# A nanobody against a 6-phosphogluconate dehydrogenase domain

The target was a 6-phosphogluconate dehydrogenase NADP-binding domain-containing protein from Pseudomonadota.

Target sequence: MERIGFIGLGSQGGPMAERIAVAGYPLMLWARRADALAPFLEKGATAAPDIATLGAACDHVGICVVDDAGVAEIVDQLLPAMRPGSRIVIHSTILPDHCVALAERCAERGIAFLDAPVSGGGPAAAAGTLILMCGGAVDVFEAARPVLESFGGLIVRMGDVGAGQRAKIVNNALMAANMGLAHAAMEAGRALDLDGAALRDLIKASSGRSFGFEVYARLPTPGAFAHGAPLLRKDLGLLMASLPDDAGAEALSRAAMPFLSVACGD

Starting nanobody: QVQLVESGGGLVQPGGSLRLSCVDSRSVVGPIEHNWYRQAPGKERELVAALLDELGDIYADSVKGRFTISRDNAKNTVYLQMRDLKPEDTAVYYCNLRIYRDDIPDPWGQGTQVTVSS

Computed backbone of the complex, before any changes:
């Protein structure tokens, strides 16, 4: 069996790592805080004293940390120690161009690279039902797939390196736009003197329904979405920056921004 | 099959605390939301809190700052931590999943009674 390293034991990464251990892989972990490791050591995982040791010991290293800087810092420490033929899999949501740059650095050392951002959150990670959007060479994707199946319920190769991140950005831009359209529809219903509760129930049962509408409909105010709104605005901004003057991207932005502006407190 | 089991309700004095639990044993691919609703006698059921994971949490205005929704993924359990309880929080509390599927009703728990009285 491949020797699996995993870094980033937060709300999603922790359950992902647990599922890898349950699948029977030899699992080595590193965490900034040693107390984060204790539950996994009780289940037979091993702890690396540092990231370089983890890199030297593992054939597959999964990374699930908060941002681009964290990913880059970890990769800087992994690459000098990793053996040619090993792979790095990035589950963190980072800029697609950063994925391409990281993959080029990996390739210089014979290290394969896959971006595999996830959707579904911690509960899906624990249940083994995450959606993984993967970017990388076909052979790298197929080699990683058995490990990804430990925690993934839907695993899709979207294209070459960075394509997983781009797919997540497109989906989240659509989610933002759907919430914006939900906001506009409910405002229009109010202007038409419709019962707001009745209109929410009608749309949830009708062809105008969407996941975004249902989230919107449960908000007491747009400001109640204060955590999610900046995240969606960021991804919408990345889409717009990636496709300047694209009519489709502009349409998504136009639909999304009236709601996002209010939810973010602009 | 999806089964939701609530626990943790009871009688508590004003200002007290309770933690409700909801065990969720299902496995479904796709977006889901974990919710707590409550229904006071003679009133309609109302949303108390919703857990959207990476998109954050939603709270009713009447409980914001006092209630916290969370999940322990190892135990498949969703919690509602209730602090500074008030008589108007007296209700049957239900956990619920929102599954985005036309062919399956959203599962509901049986409910757990919370009573706040001096």
């Amino acid at each position: 069996m491949e020797r699996i390293g995993f870094i980033g034991l937060g709300s999603q990464g922790g359950p992902m790592a647990e599922r890898i251990a349950v699948a029977g892989y030899p699992l080595m972990l590193w965490a900034r805080r040693a107390d984060a490791l204790a539950p996994f050591l009780e289940k037979g995982a091993t702890a690396a004293p540092d990231i370089a040791t983890l890199g030297a010991a593992c054939d597959h290293v999964g990374i699930c940390v908060v941002d681009d800087a964290g990913v880059a810092e970890i990769v800087d420490q992994l690459l000098p120690a990793m053996r040619p033929g090993s792979r790095i899999v990035i589950h963190s949501t980072i800029l697609p161009d950063h994925c391409v740059a990281l993959a080029e650095r990996c390739a210089e050392r014979g290290i394969a690279f896959l971006d595999a951002p996830v959707s579904g959150g911690g509960p899906a990670a624990a249940a083994g039902t995450l959606i993984l959007m993967c970017g990388g060479a076909v052979d790298v994707f197929e080699a990683a797939r058995p490990v990804l199946e430990s925690f993934g319920g839907l695993i899709v190769r979207m294209g070459d390196v960075g394509a997983g991140q781009r797919a997540k950005i497109v989906n989240n831009a659509l989610m933002a736009a759907n919430m914006g359209l939900a906001h506009a529809a409910m405002e229009a219903g109010r202007a038409l003197d419709l019962d707001g509760a009745a209109l929410r129930d009608l749309i949830k049962a009708s062809s105008g329904r969407s996941f975004g509408f249902e989230v919107y409909a449960r908000l007491p105010t747009p400001g109640a979405f204060a955590h999610g709104a900046p995240l969606l605005r960021k991804d919408l901004g990345l889409l717009m920056a990636s496709l300047p003057d694209d009519a489709g991207a502009e349409a998504l932005s136009r639909a999304a921004m009236p709601f996002l502006s209010v939810a973010c407190g602009d | 099959q999806v089964q939701l089991v609530e626990s943790g309700g009871g009688l508590v004095q004003p200002g007290g605390s309770l933690r409700l639990s909801c065990v969720d044993s299902r496995s479904v691919v796709g977006p889901i939301e974990h919710n707590w609703y409550r229904q006071a006698p003679g009133k309609e059921r109302e949303l108390v809190a919703a857990l959207l994971d990476e998109l954050g949490d939603i709270y009713a205005d009447s409980v914001k700052g006092r209630f916290t929704i969370s999940r322990d993924n190892a135990k498949n359990t969703v919690y509602l931590q209730m602090r500074d309880l008030k008589p108007e929080d007296t209700a049957v509390y239900y956990c619920n999943l929102r599954i985005y599927r036309d062919d399956i009703p959203d599962p509901w728990g049986q409910g757990t009674q919370v009573t706040v009285s001096s």

The starting design reached the target with all three CDR loops. Its CDR1 lay against target T129, P123, F211 and R218, while CDR2 met a largely nonpolar surface including V215, F225 and L232. CDR3 formed salt bridges with target R209 and E214, and the framework also touched P123 and R218.

All structures and binding outcomes here were computed, and none was measured. Numbering runs sequentially along each chain rather than following an antibody scheme. Mutated residues always belong to the nanobody, and their contact partners to the target.

## CDR2 and the surface around F225

The first design made L55W, replacing a leucine that touched F225, G228 and L232 and shared a backbone hydrogen bond with G228. The modelled interaction got stronger. Tryptophan lost that bond but kept F225 and L232 and reached N172, M175 and F211, so its broad ring probably filled space that leucine had left empty. This became the working design.

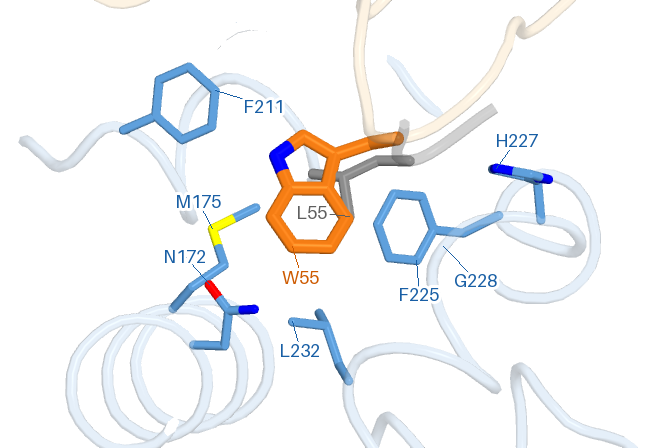
L55W near target N172, M175, F211, F225 and L232, with the old side chain gray, the new one orange and target residues blue. Throughout, dashed lines are the polar contacts of just the one model drawn; a bond that most other predictions lack is treated as absent in the text.

Next came E54H with G56S. E54 had hydrogen-bonded to the G120 backbone, and G56 had grazed H227. The pair scored below the working design and was dropped. Histidine rested on G121 without the old bond, while serine touched F225 and bonded to the A224 backbone. Nanobody W55 also lost N172, suggesting that the loop had shifted, though either mutation could have been responsible.

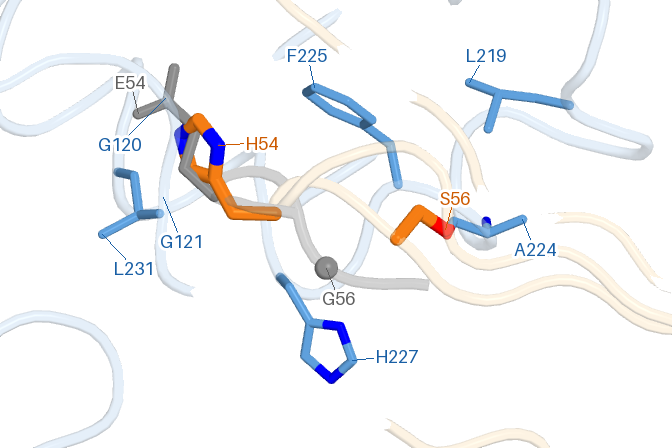
E54H and G56S near target G120, G121, A224, F225 and H227.

## CDR1 and CDR3, from T129 to R218

N35S shortened a CDR1 residue that hydrogen-bonded to R218. It was predicted to weaken binding, so asparagine stayed. Serine still made the bond, leaving no clear local explanation, although nanobody W55 lost touch with F211.

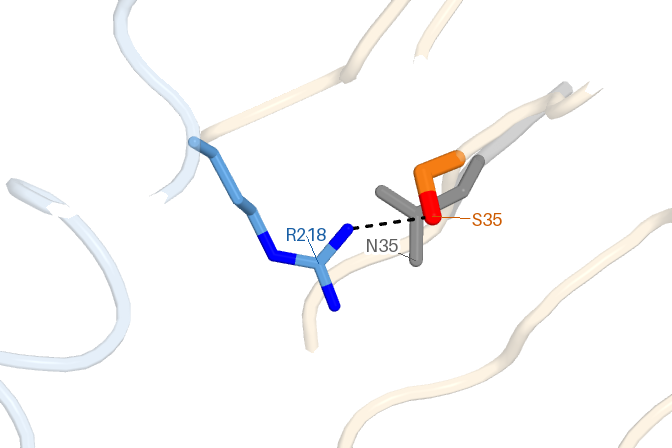
N35S beside target R218.

V29L and R98Q were tested together. V29 had sat against T129 and G153, and R98 had formed a salt bridge with E214 while lying near the like-charged R209. The modelled interface deteriorated, and neither was kept. Leucine only brushed the valine's partners, and glutamine touched R218 and replaced the salt bridge with a hydrogen bond. Looser packing, lost charge pairing or both may have mattered.

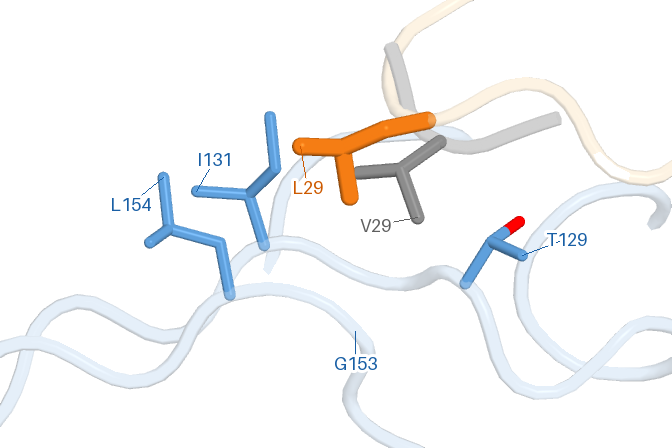
V29L near target T129, I131, G153 and L154.

Another design combined V29I, again at the contact with T129 and G153, with E33M, which replaced a glutamate salt-bridged to R218. It scored far above the working design, and both mutations were carried forward. Isoleucine kept the valine's contacts and added I131, while methionine lay along F211, E214 and R218. Better nonpolar packing is a plausible reason, as is removing a negative charge near E214, but neither mutation was tested alone.

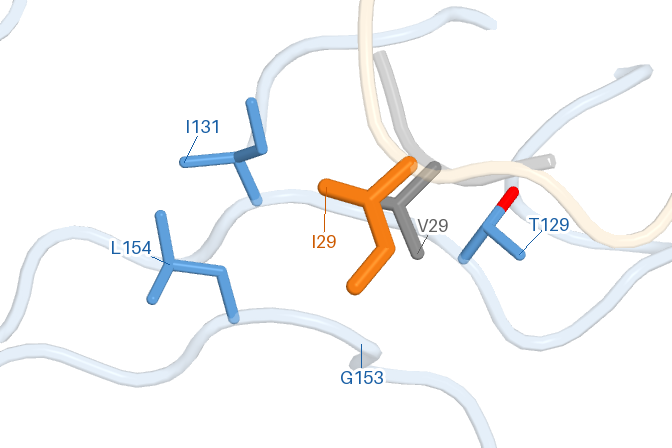
V29I near target T129, I131, G153 and L154.

R98K exchanged the arginine paired with E214 for another positive residue. Predicted binding was essentially unchanged, and arginine was retained. Lysine made the same salt bridge, suggesting that charge mattered more here than the shape of the group carrying it.

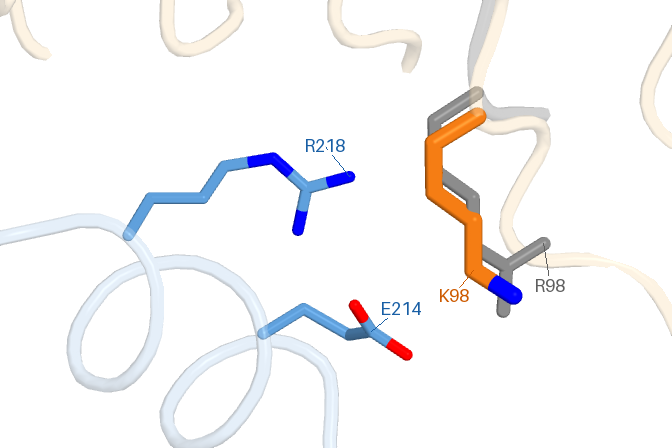
R98K near target E214 and R218.

## Either side of F211

W55K replaced the tryptophan touching N172, M175, F225, G228 and L232. The design scored far below the working design and was discarded. It could not be placed reliably on the target, so its contacts were unknown. Lysine would presumably have lost the ring's packing and brought a charge into mostly nonpolar surroundings.

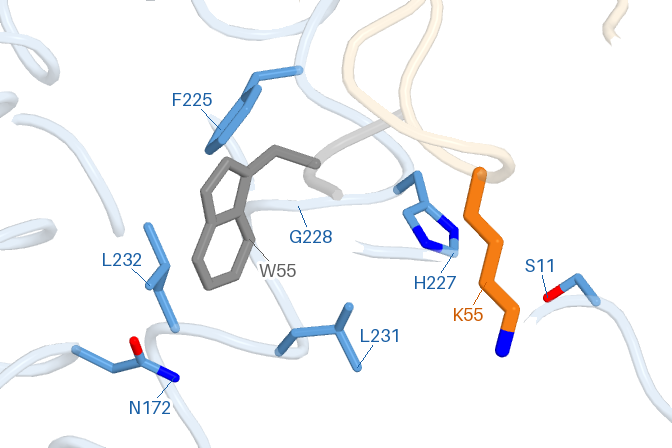
W55K laid onto the earlier design's pose, near target N172, F225, L231 and L232.

In CDR1, P31I changed a proline resting against F211. The modelled interaction got weaker, and proline stayed. Isoleucine found no consistent partner, and nanobody I29 and D53 lost I131 and F211, respectively. Proline's constrained backbone may have helped position the loop.

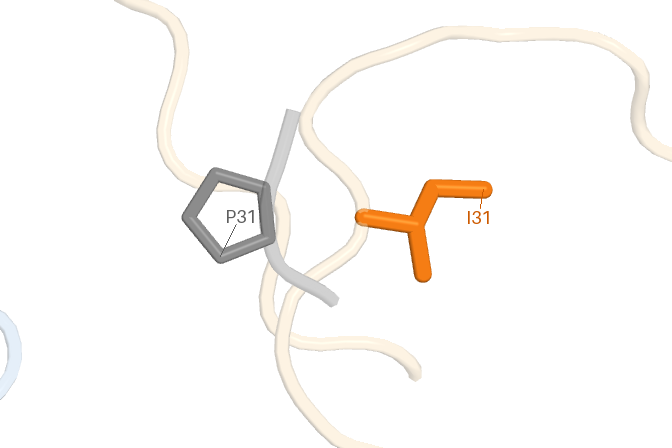
P31I with the old binder laid onto the new pose, where no target residue is close enough to be drawn.

## CDR3 along R209 to E214

Y100F removed the hydroxyl from a tyrosine that touched S210, F211 and E214 and hydrogen-bonded to the S210 backbone. The modelled interface improved, and the mutation joined the working design. Phenylalanine kept F211 and E214 but lost S210, so the contacts alone did not explain the gain. Perhaps the bond had not repaid the cost of drawing the hydroxyl out of water.

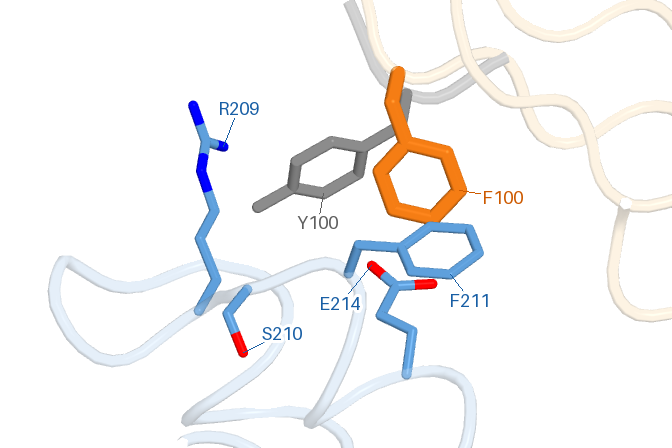
Y100F near target R209, S210, F211 and E214.

D102T changed the aspartate that formed a salt bridge with R209. It was predicted to weaken binding and was not kept. Neutral threonine only skimmed R209, consistent with the charge pair having been useful.

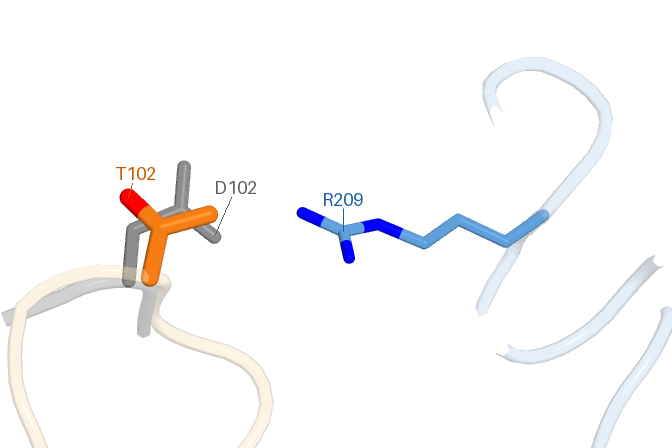
D102T beside target R209.

## CDR2 and the contacts around R218

L52Q was paired with D102Y. L52 had lightly touched F211, V215, R218, L219 and F225, while D102 held its salt bridge with R209. The modelled interface deteriorated sharply, and both were dropped. Glutamine lay against V215 and R218, and tyrosine touched R209 without pairing its charge. The lost bridge probably contributed, and a polar amide may have suited the mostly nonpolar patch poorly, but the effects could not be separated.

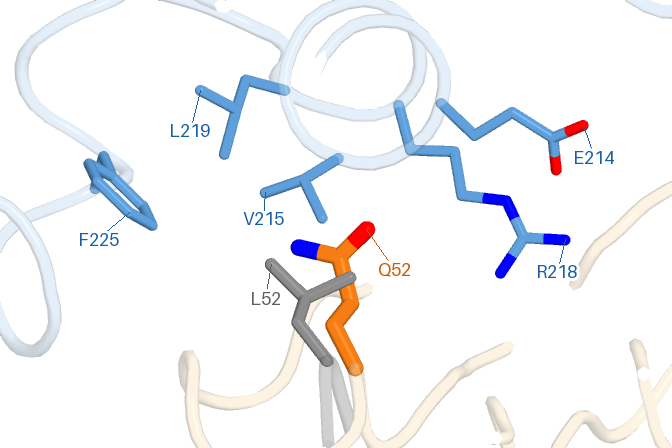
L52Q near target E214, V215, R218, L219 and F225.

G56H put a ring on the glycine that just reached H227. The modelled interaction got much weaker, so glycine remained. Histidine touched F225 and H227, but nanobody I29 lost I131 and D53 lost F211. Together with the earlier serine design, this suggested that the loop needed glycine's small size or backbone freedom.

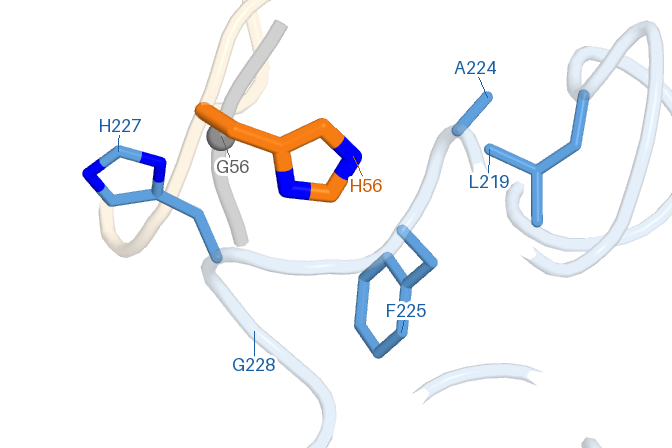
G56H near target A224, F225, H227 and G228.

R98A trimmed the arginine that lay against E214 and formed a salt bridge with it. This scored below the working design and was set aside. Alanine lost E214 and made only faint contact with R218. Since lysine had been tolerated and the glutamine design had scored lower, a long, positive side chain appeared to be preferred.

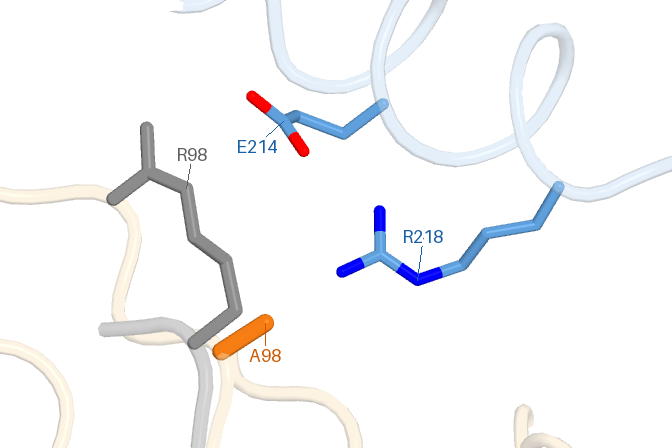
R98A near target E214 and R218.

W55L restored the original leucine where tryptophan now touched N172, M175, F211, F225, L231 and L232. Predicted binding weakened, and tryptophan stayed. Leucine reached only F225 and G228, supporting the idea that this site needed bulk as well as nonpolar character.

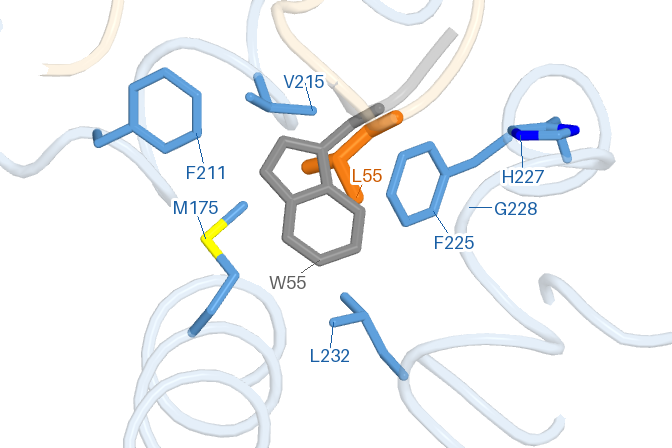
W55L near target M175, F211, F225, G228 and L232.

N35Y and I58Y changed two partners of R218, the first hydrogen-bonded to it and the second resting against it. The pair was predicted to weaken binding greatly and was not adopted. Y35 touched R218 without the bond, Y58 met P220 and A224 instead, and nanobody M33 lost E214 and V215. One or both rings may have crowded the area.

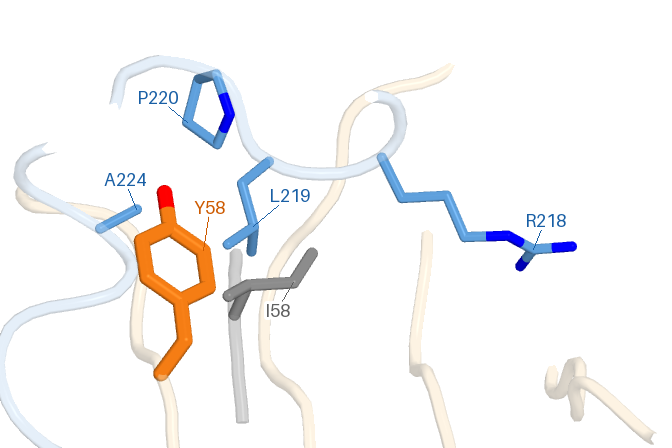
I58Y near target R218, L219, P220 and A224.

W55R and D57S altered the tryptophan spanning M175, F211, F225 and their neighbours, along with an aspartate that grazed A224. The design scored far below the working design and was discarded. Its position on the target was too uncertain to assign contacts. The resemblance to W55K pointed to the positive charge at position 55, though D57S was never isolated.

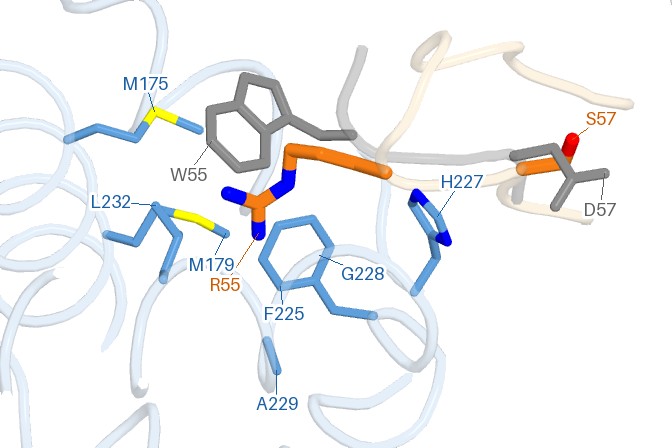
W55R and D57S laid onto the earlier design's pose, near target M175, F225, G228 and L232.

## The whole complex

The best design carried V29I, E33M, L55W and Y100F. It scored far above the start, and its interface was predicted with confidence.

Final nanobody: QVQLVESGGGLVQPGGSLRLSCVDSRSVIGPIMHNWYRQAPGKERELVAALLDEWGDIYADSVKGRFTISRDNAKNTVYLQMRDLKPEDTAVYYCNLRIFRDDIPDPWGQGTQVTVSS

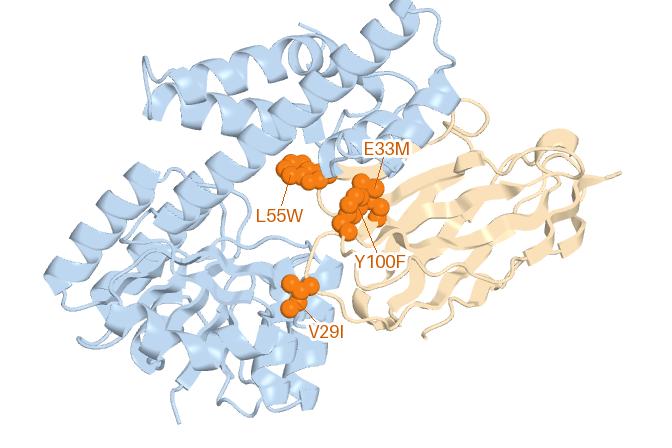
The final complex, with the target pale blue, the nanobody pale orange and side chains that differ from the start shown as orange spheres.

## What this target wants

The predictions favored a large aromatic residue at nanobody position 55, covering target M175, F211, F225 and L232. Target F211 also gathered nanobody P31, M33 and F100, with phenylalanine preferred to tyrosine. Nanobody M33 was favored as a pair with I29, which lay against target T129, I131 and G153.

Around this nonpolar core, the predictions favored arginine or lysine at position 98 for target E214, aspartate at 102 for target R209, and asparagine at 35 for target R218. They argued against a smaller or positively charged residue at 55, replacing nanobody P31 or G56, removing either CDR3 salt bridge, and placing tyrosines at both 35 and 58.